A binder for this site on 2-amino-thiazoline-4-carboxylic acid hydrolase from Alphaproteobacteria faced a mixed chemical problem. Aromatic and aliphatic side chains from helices and strands lay beside charged residues and exposed backbone, so covering the nonpolar surface also meant compensating polar groups for the water they lost.

The target sequence was: MNVLEDYMVDPRLSLLDKTRIQAQVLVPVLRALRVELGKEKADAIVKQALRDWSKQLFADVGGRVEGSARRKWAAMHTALADVTEREVKVEMRRHDKEALEFDVTHCRFAEFFRALGEPELGALLVCATDFDIVAAGGSEVSLSRDQTLMQGAPSCTFRYAFAPRS

The starting minibinder, 76 residues long, was: MELSELAEALKEVLREEGVSPELAQPIQYGAGFQNDMETLEELAEVLRAQAKRKSFSPEEREKVRRLADAVEERAQ

Co-folded model of the target and the binder:
Amino acid sequence: MNVLEDYMVDPRLSLLDKTRIQAQVLVPVLRALRVELGKEKADAIVKQALRDWSKQLFADVGGRVEGSARRKWAAMHTALADVTEREVKVEMRRHDKEALEFDVTHCRFAEFFRALGEPELGALLVCATDFDIVAAGGSEVSLSRDQTLMQGAPSCTFRYAFAPRS
Amino acid sequence: MELSELAEALKEVLREEGVSPELAQPIQYGAGFQNDMETLEELAEVLRAQAKRKSFSPEEREKVRRLADAVEERAQ
Repeated sequence: MNVLEDYMVDPRLSLLDKTRIQAQVLVPVLRALRVELGKEKADAIVKQALRDWSKQLFADVGGRVEGSARRKWAAMHTALADVTEREVKVEMRRHDKEALEFDVTHCRFAEFFRALGEPELGALLVCATDFDIVAAGGSEVSLSRDQTLMQGAPSCTFRYAFAPRS
Repeated sequence: MELSELAEALKEVLREEGVSPELAQPIQYGAGFQNDMETLEELAEVLRAQAKRKSFSPEEREKVRRLADAVEERAQ
């Protein structure tokens, strides 16, 4: 059973499809808030709400998986693979017991949100969740990512580090 | 086998089986999140699980199953 099944609701939708539907509703709300409150305040409110929602979502999903932080992290990414349609192209850099490193060279999420003119919303709905997945497992997995396609960089530089296994 | 050796074995089998970059990339990406493999047999199991991915066509799923078979044969 895919641990994200309740989150996806409809198994015929990809994660990209779901994200597009989320944006379709969220963008007009965000833009109305910007008109009423100003961009800085509106964006801060939406950021806080989406970050709280995503952190709680992945904490709940991680709670359904038994085991170490590394097992939780792997299980959540396996579940994401079940609902993705090859939205990213990657170049693998390193895969060993201490690290997983890859660069994302094309991302259909970044393409969509940047064409929409809302890369910051895309970062909140998509890019930031990679850290929420890591956090759901605790301290055994860490992620650094110095740049993203969503923010206009030429790649997303994923650098996961793993604590030694016990 | 070390995880890095398993990752290299996957790259070698992908080349030997003539798997296109378009299929090889998602396979390697998905396998990258598996960090507790110790044997070629376990790598083959990971590949068989990946053959169930929604985004793979029936033809691609069969290629992934063949890839898993090739990895398993390396273990023998």

All structures and binding effects described here were predicted by computation, and none was measured. Each trial was compared with the parent sequence, meaning the best design up to that point.

Trial 1 introduced Leu3→Phe + Pro26→Ala, and predicted affinity was much lower. In the binder's first helix, Phe3 kept leucine's contacts with target His95 and Asp96 and added Lys97. In the second helix, Pro26 had rested against target Arg86, whereas alanine only grazed Glu85. The whole binder shifted, exchanging hydrogen bonds elsewhere, and neither mutation could be blamed alone.

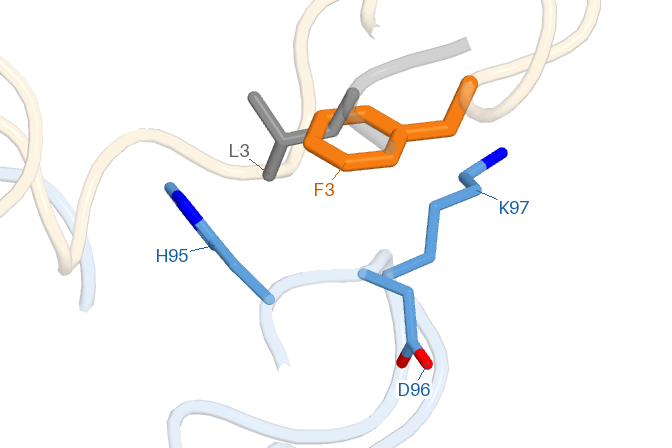
Leu3→Phe is shown near target His95, Asp96 and Lys97, with the old side chain gray, the new one orange and target residues blue. Only one of the repeated predictions is pictured each time, with dashes for its possible hydrogen bonds; the description keeps to bonds found in a majority of the models.

Trial 2 made the loop mutation Lys54→Arg, and the predicted effect was positive. Lysine had hydrogen-bonded to the backbone of target Pro11 and Leu13. Arginine kept those bonds, added one to the Arg12 backbone, lay against Asp82 and Val83, and formed a salt bridge with Glu85. Its broad guanidinium group probably suited this cluster of acceptors by donating hydrogen bonds in several directions. This variant became the parent sequence.

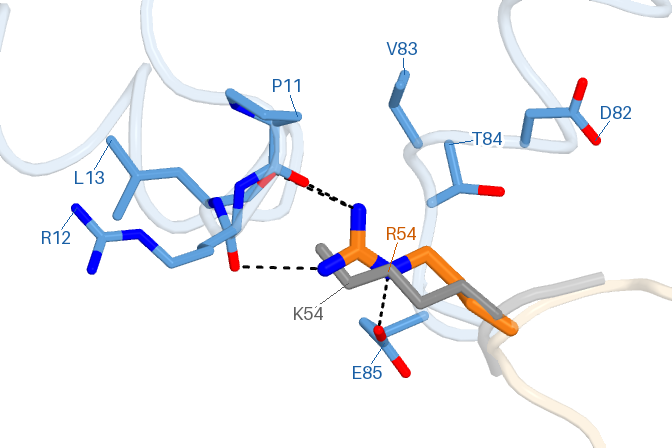
Lys54→Arg is shown with target Pro11 to Leu13 and Asp82 to Glu85.

With Pro26→Gln + Asn35→Ile, trial 3 was expected to be a much weaker binder. In the parent sequence, Pro26 had brushed target Arg86, and the binder's loop residue Asn35 had leaned on target Arg70. The variant could not be placed reliably on the target, so no new contacts were available to explain the result.

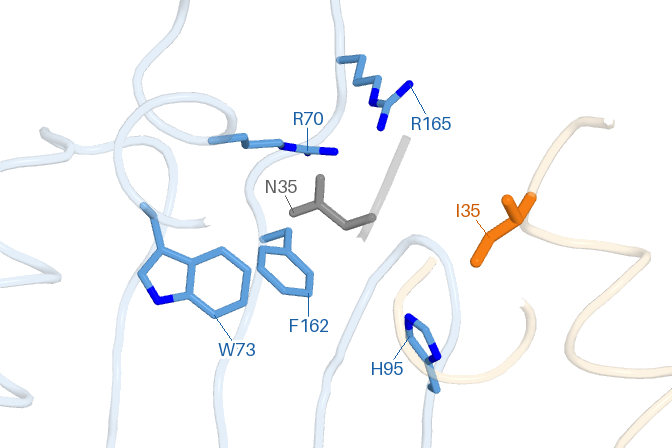
Asn35→Ile is overlaid on the parent's pose near target Arg70, Trp73 and Phe162.

Trial 4, Leu3→Phe + Gln28→Asn, was expected to reduce affinity sharply. Phe3 again reached target Lys97, while position 28 in the second helix stayed at the fringe of target Met92. Despite gains elsewhere, binder Glu22 and Gln34 lost their backbone hydrogen bonds to target Arg86 and His95, respectively. Two poor results with Phe3 suggested that its ring was awkward here, although it was never tested alone.

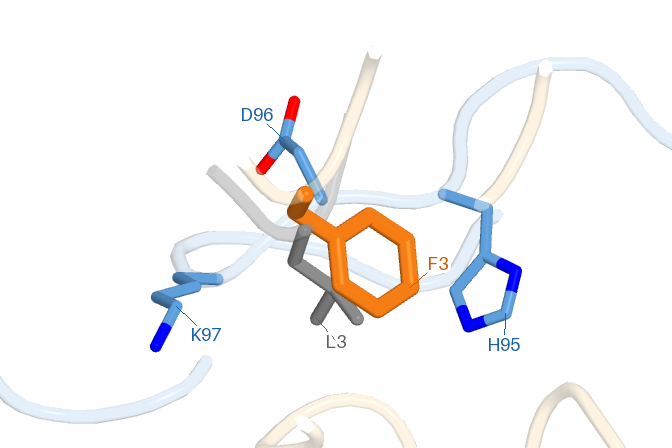
Leu3→Phe appears beside target His95, Asp96 and Lys97.

Trial 5 combined the loop mutations Asn35→Gln + Ser55→Gln, and predicted affinity was higher. Gln35 left target Arg70 to lie against Trp73 and Phe162, hydrogen-bonding to His95 and, through its own backbone, to Arg165. The extra methylene plausibly gave its amide the necessary reach. Gln55 simply retained serine's contacts with target Glu85 and Arg86, but the two contributions were not separated. Both mutations were carried forward.

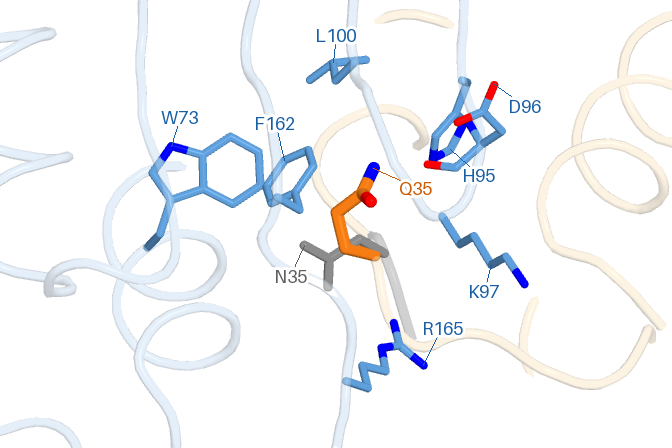
Asn35→Gln is shown among target Trp73, His95, Phe162 and Arg165.

For Gln28→Met + Ala31→Trp in trial 6, the predicted effect was negative. Both sat in the second helix. Met28 remained as marginal to target Met92 as glutamine had been, while Trp31 pressed against target His95, which alanine had scarcely reached. Binder Ala7 and Gln35 lost their His95 interactions, so the bulky indole may have displaced useful partners.

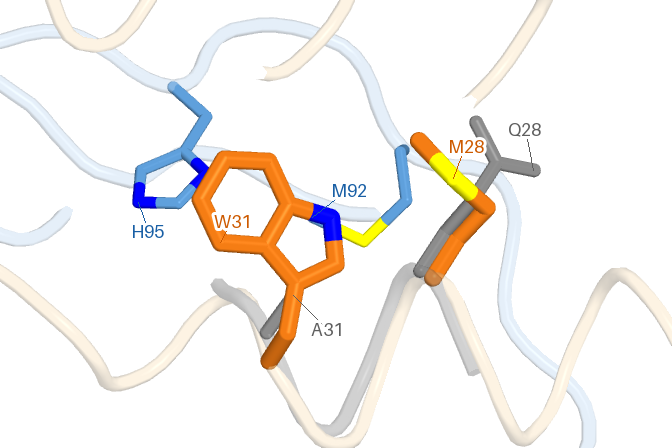
Gln28→Met + Ala31→Trp is shown with target Met92 and His95.

Trial 7 tested Gln25→Phe + Gln55→Tyr and gave far lower predicted affinity. In the second helix, Gln25 had hydrogen-bonded to the target's Val88 backbone and touched Lys89 and Val90. Phenylalanine, lacking a polar group, kept only Lys89. Tyr55 moved from target Arg86 toward Ser14, Asp82 and Val83, and binder Arg54 lost its Val83 contact. Either the missing bond or competition with Arg54 could have mattered.

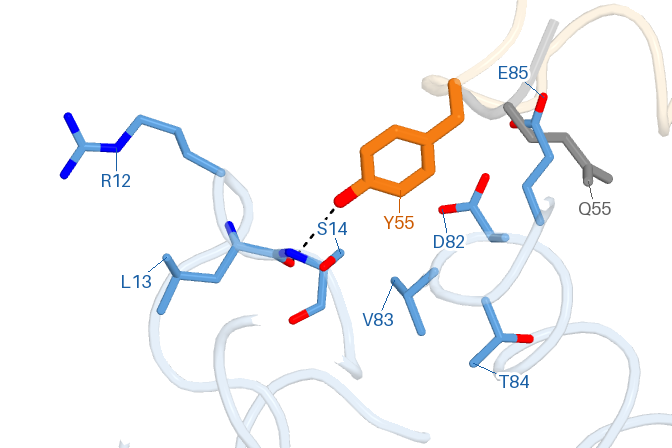
Gln55→Tyr is shown with target Arg12 to Ser14 and Asp82 to Glu85.

In trial 8, Ala7→Val + Pro26→Gln was expected to enhance affinity. Val7, in the first helix, kept alanine's contact with target His95. Gln26 traded proline's contact with target Arg86 for a hydrogen bond to the Val88 backbone, while binder Gln25 now bonded to the target's Met92 backbone. Neighboring amides seemed well suited to this strand, though valine may also have contributed. Both mutations entered the parent sequence. In hindsight, Ile35 became the likelier problem in trial 3.

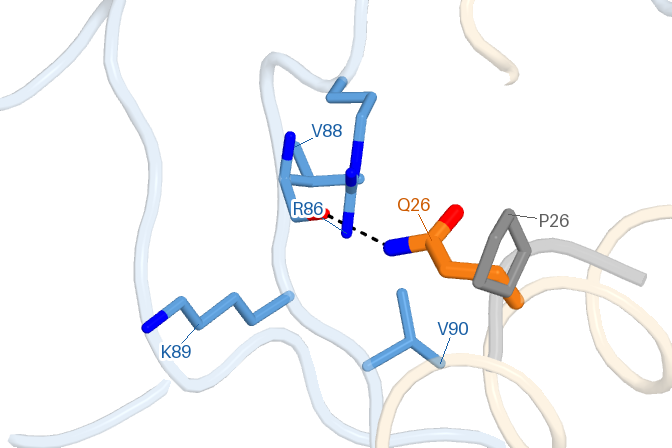
Pro26→Gln is shown beside target Arg86, Val88, Lys89 and Val90.

Tyr29→Phe, in trial 9, left predicted affinity about the same. Either ring reached from the second helix to target Val88, Val90, Met92 and Phe102, implying that the hydroxyl added little on this hydrophobic patch. The parent sequence kept tyrosine.

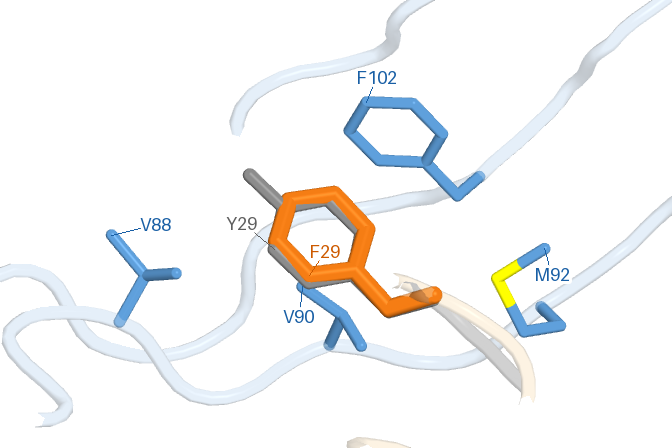
Tyr29→Phe is shown against target Val88, Val90, Met92 and Phe102.

Trial 10 paired Ala31→Leu + Gln35→Ser, and the predicted effect was roughly neutral. Leu31 made fuller contact with target His95 than alanine had, but the short Ser35 gave up His95 and Phe162. Binder Gly32 and Gln34 also lost their backbone bonds to His95. New packing may have offset these losses, and the pair was not retained.

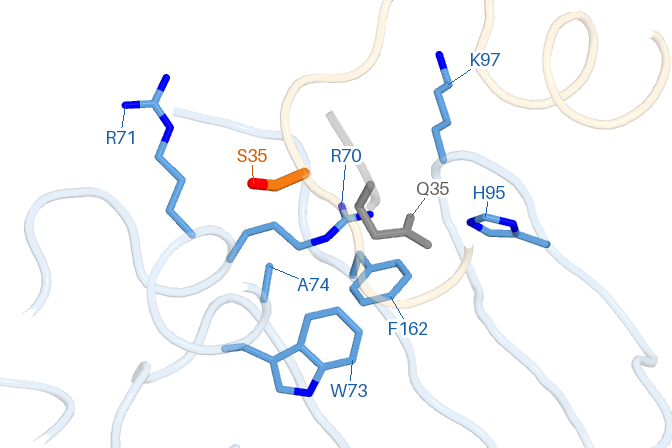
Gln35→Ser is shown near target Arg70, Arg71, Ala74, His95 and Phe162.

Trial 11, carrying Tyr29→Arg + Glu38→Asp, was expected to be a far weaker binder. No dependable bound arrangement emerged. The binder's loop residue Glu38 had only skimmed target Arg165, whereas Tyr29 had covered the hydrophobic patch. Placing a charge against that patch was a plausible cause, though an unproven one.

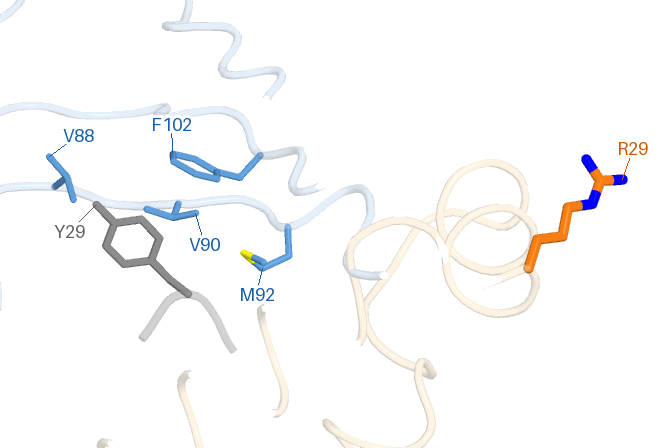
Tyr29→Arg is overlaid on the parent's pose beside target Val88, Val90, Met92 and Phe102.

Predicted affinity was lower after Gln35→Leu + Arg53→Leu in trial 12. Leu35 contacted target Arg70, Trp73 and Phe162 but could not replace glutamine's hydrogen bond to His95. The binder's loop residue Leu53 touched target Ala81 and Asp82 without arginine's salt bridge to the latter, and binder Gln26 lost its strand hydrogen bond. Nonpolar contact apparently did not repay the lost polar interactions.

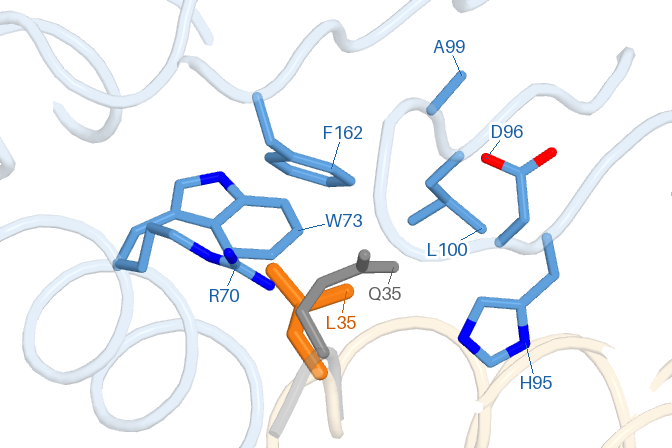
Gln35→Leu is shown among target Arg70, Trp73, His95 and Phe162.

Trial 13 introduced Gln55→Thr, with essentially no change in predicted affinity. Glutamine had lain along target Glu85 and Arg86, while threonine kept only Arg86 and bonded to it through its own backbone. The exchange appeared even, and glutamine stayed.

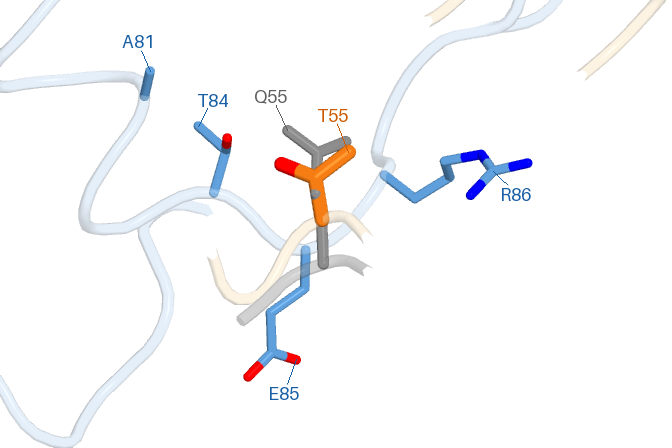
Gln55→Thr is shown near target Thr84, Glu85 and Arg86.

Glu22→Asp, in trial 14, was expected to leave affinity much as it was. In the second helix, glutamate had hardly reached target Arg86 and Lys89, whereas aspartate formed a salt bridge with Arg86. Such a bridge may only repay the cost of stripping water from its charges. The mutation was not adopted.

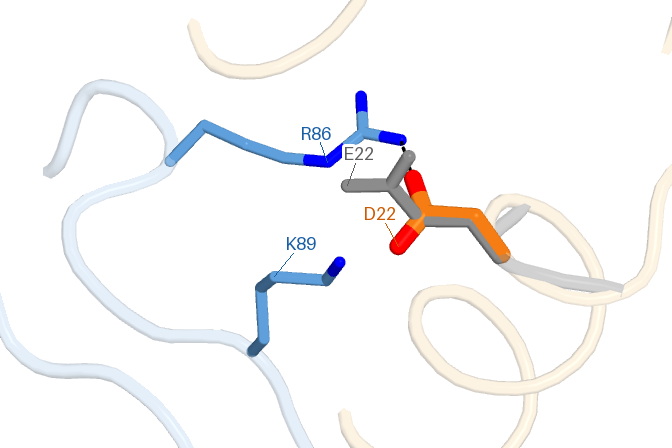
Glu22→Asp is shown with target Arg86 and Lys89.

Trial 15 made Asp36→Asn + Arg53→Lys, and the predicted effect was negligible. At binder loop position 36, a salt bridge with target Arg165 became a hydrogen bond. Lys53 preserved arginine's contact with target Ala81 and its salt bridge to Asp82. Keeping both partners probably explained the tolerance, and the parent sequence stood.

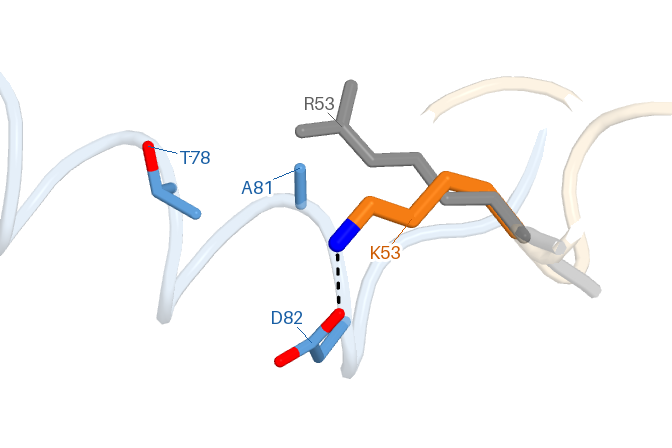
Arg53→Lys is shown beside target Thr78, Ala81 and Asp82.

The best design was therefore that of trial 8, carrying Ala7→Val + Pro26→Gln + Asn35→Gln + Lys54→Arg + Ser55→Gln. Its interface was modelled with confidence, and its predicted affinity was far higher than that of the starting design.

Its sequence was: MELSELVEALKEVLREEGVSPELAQQIQYGAGFQQDMETLEELAEVLRAQAKRRQFSPEEREKVRRLADAVEERAQ

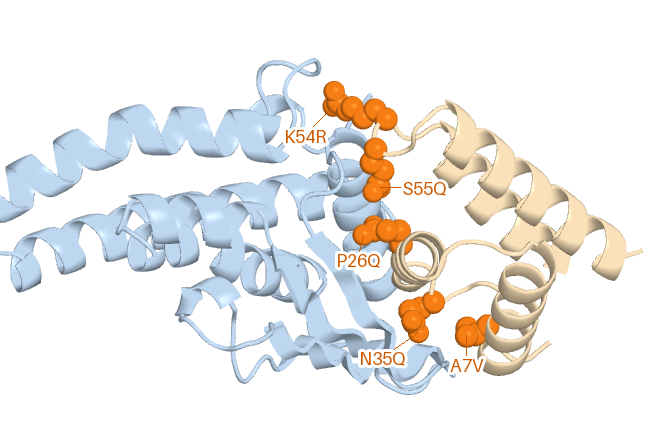
The final complex is shown with the target pale blue, the binder pale orange and the side chains that differ from the start as orange spheres.

Overall, the predictions favored an aromatic center surrounded by well-placed polar groups. Binder position 29 took Tyr or Phe against the target's hydrophobic strand patch, while Phe33, never varied, lay against target Trp73, His77, Leu100 and Phe102. Around these, the favored design had glutamines at 25 and 26 for the target's strand backbone, Gln35 for His95, a positive charge at 53 for Asp82 and, most directly supported, Arg54 for the backbone around Pro11. Aliphatic residues at 3 and 7 flanked target His95, and position 55 accepted Gln or Thr. On the less certain evidence of paired mutations, the predictions disfavored aromatic rings at binder positions 3, 25, 31 and 55, a positive charge at 29, Ile or Leu at 35, and Leu at 53.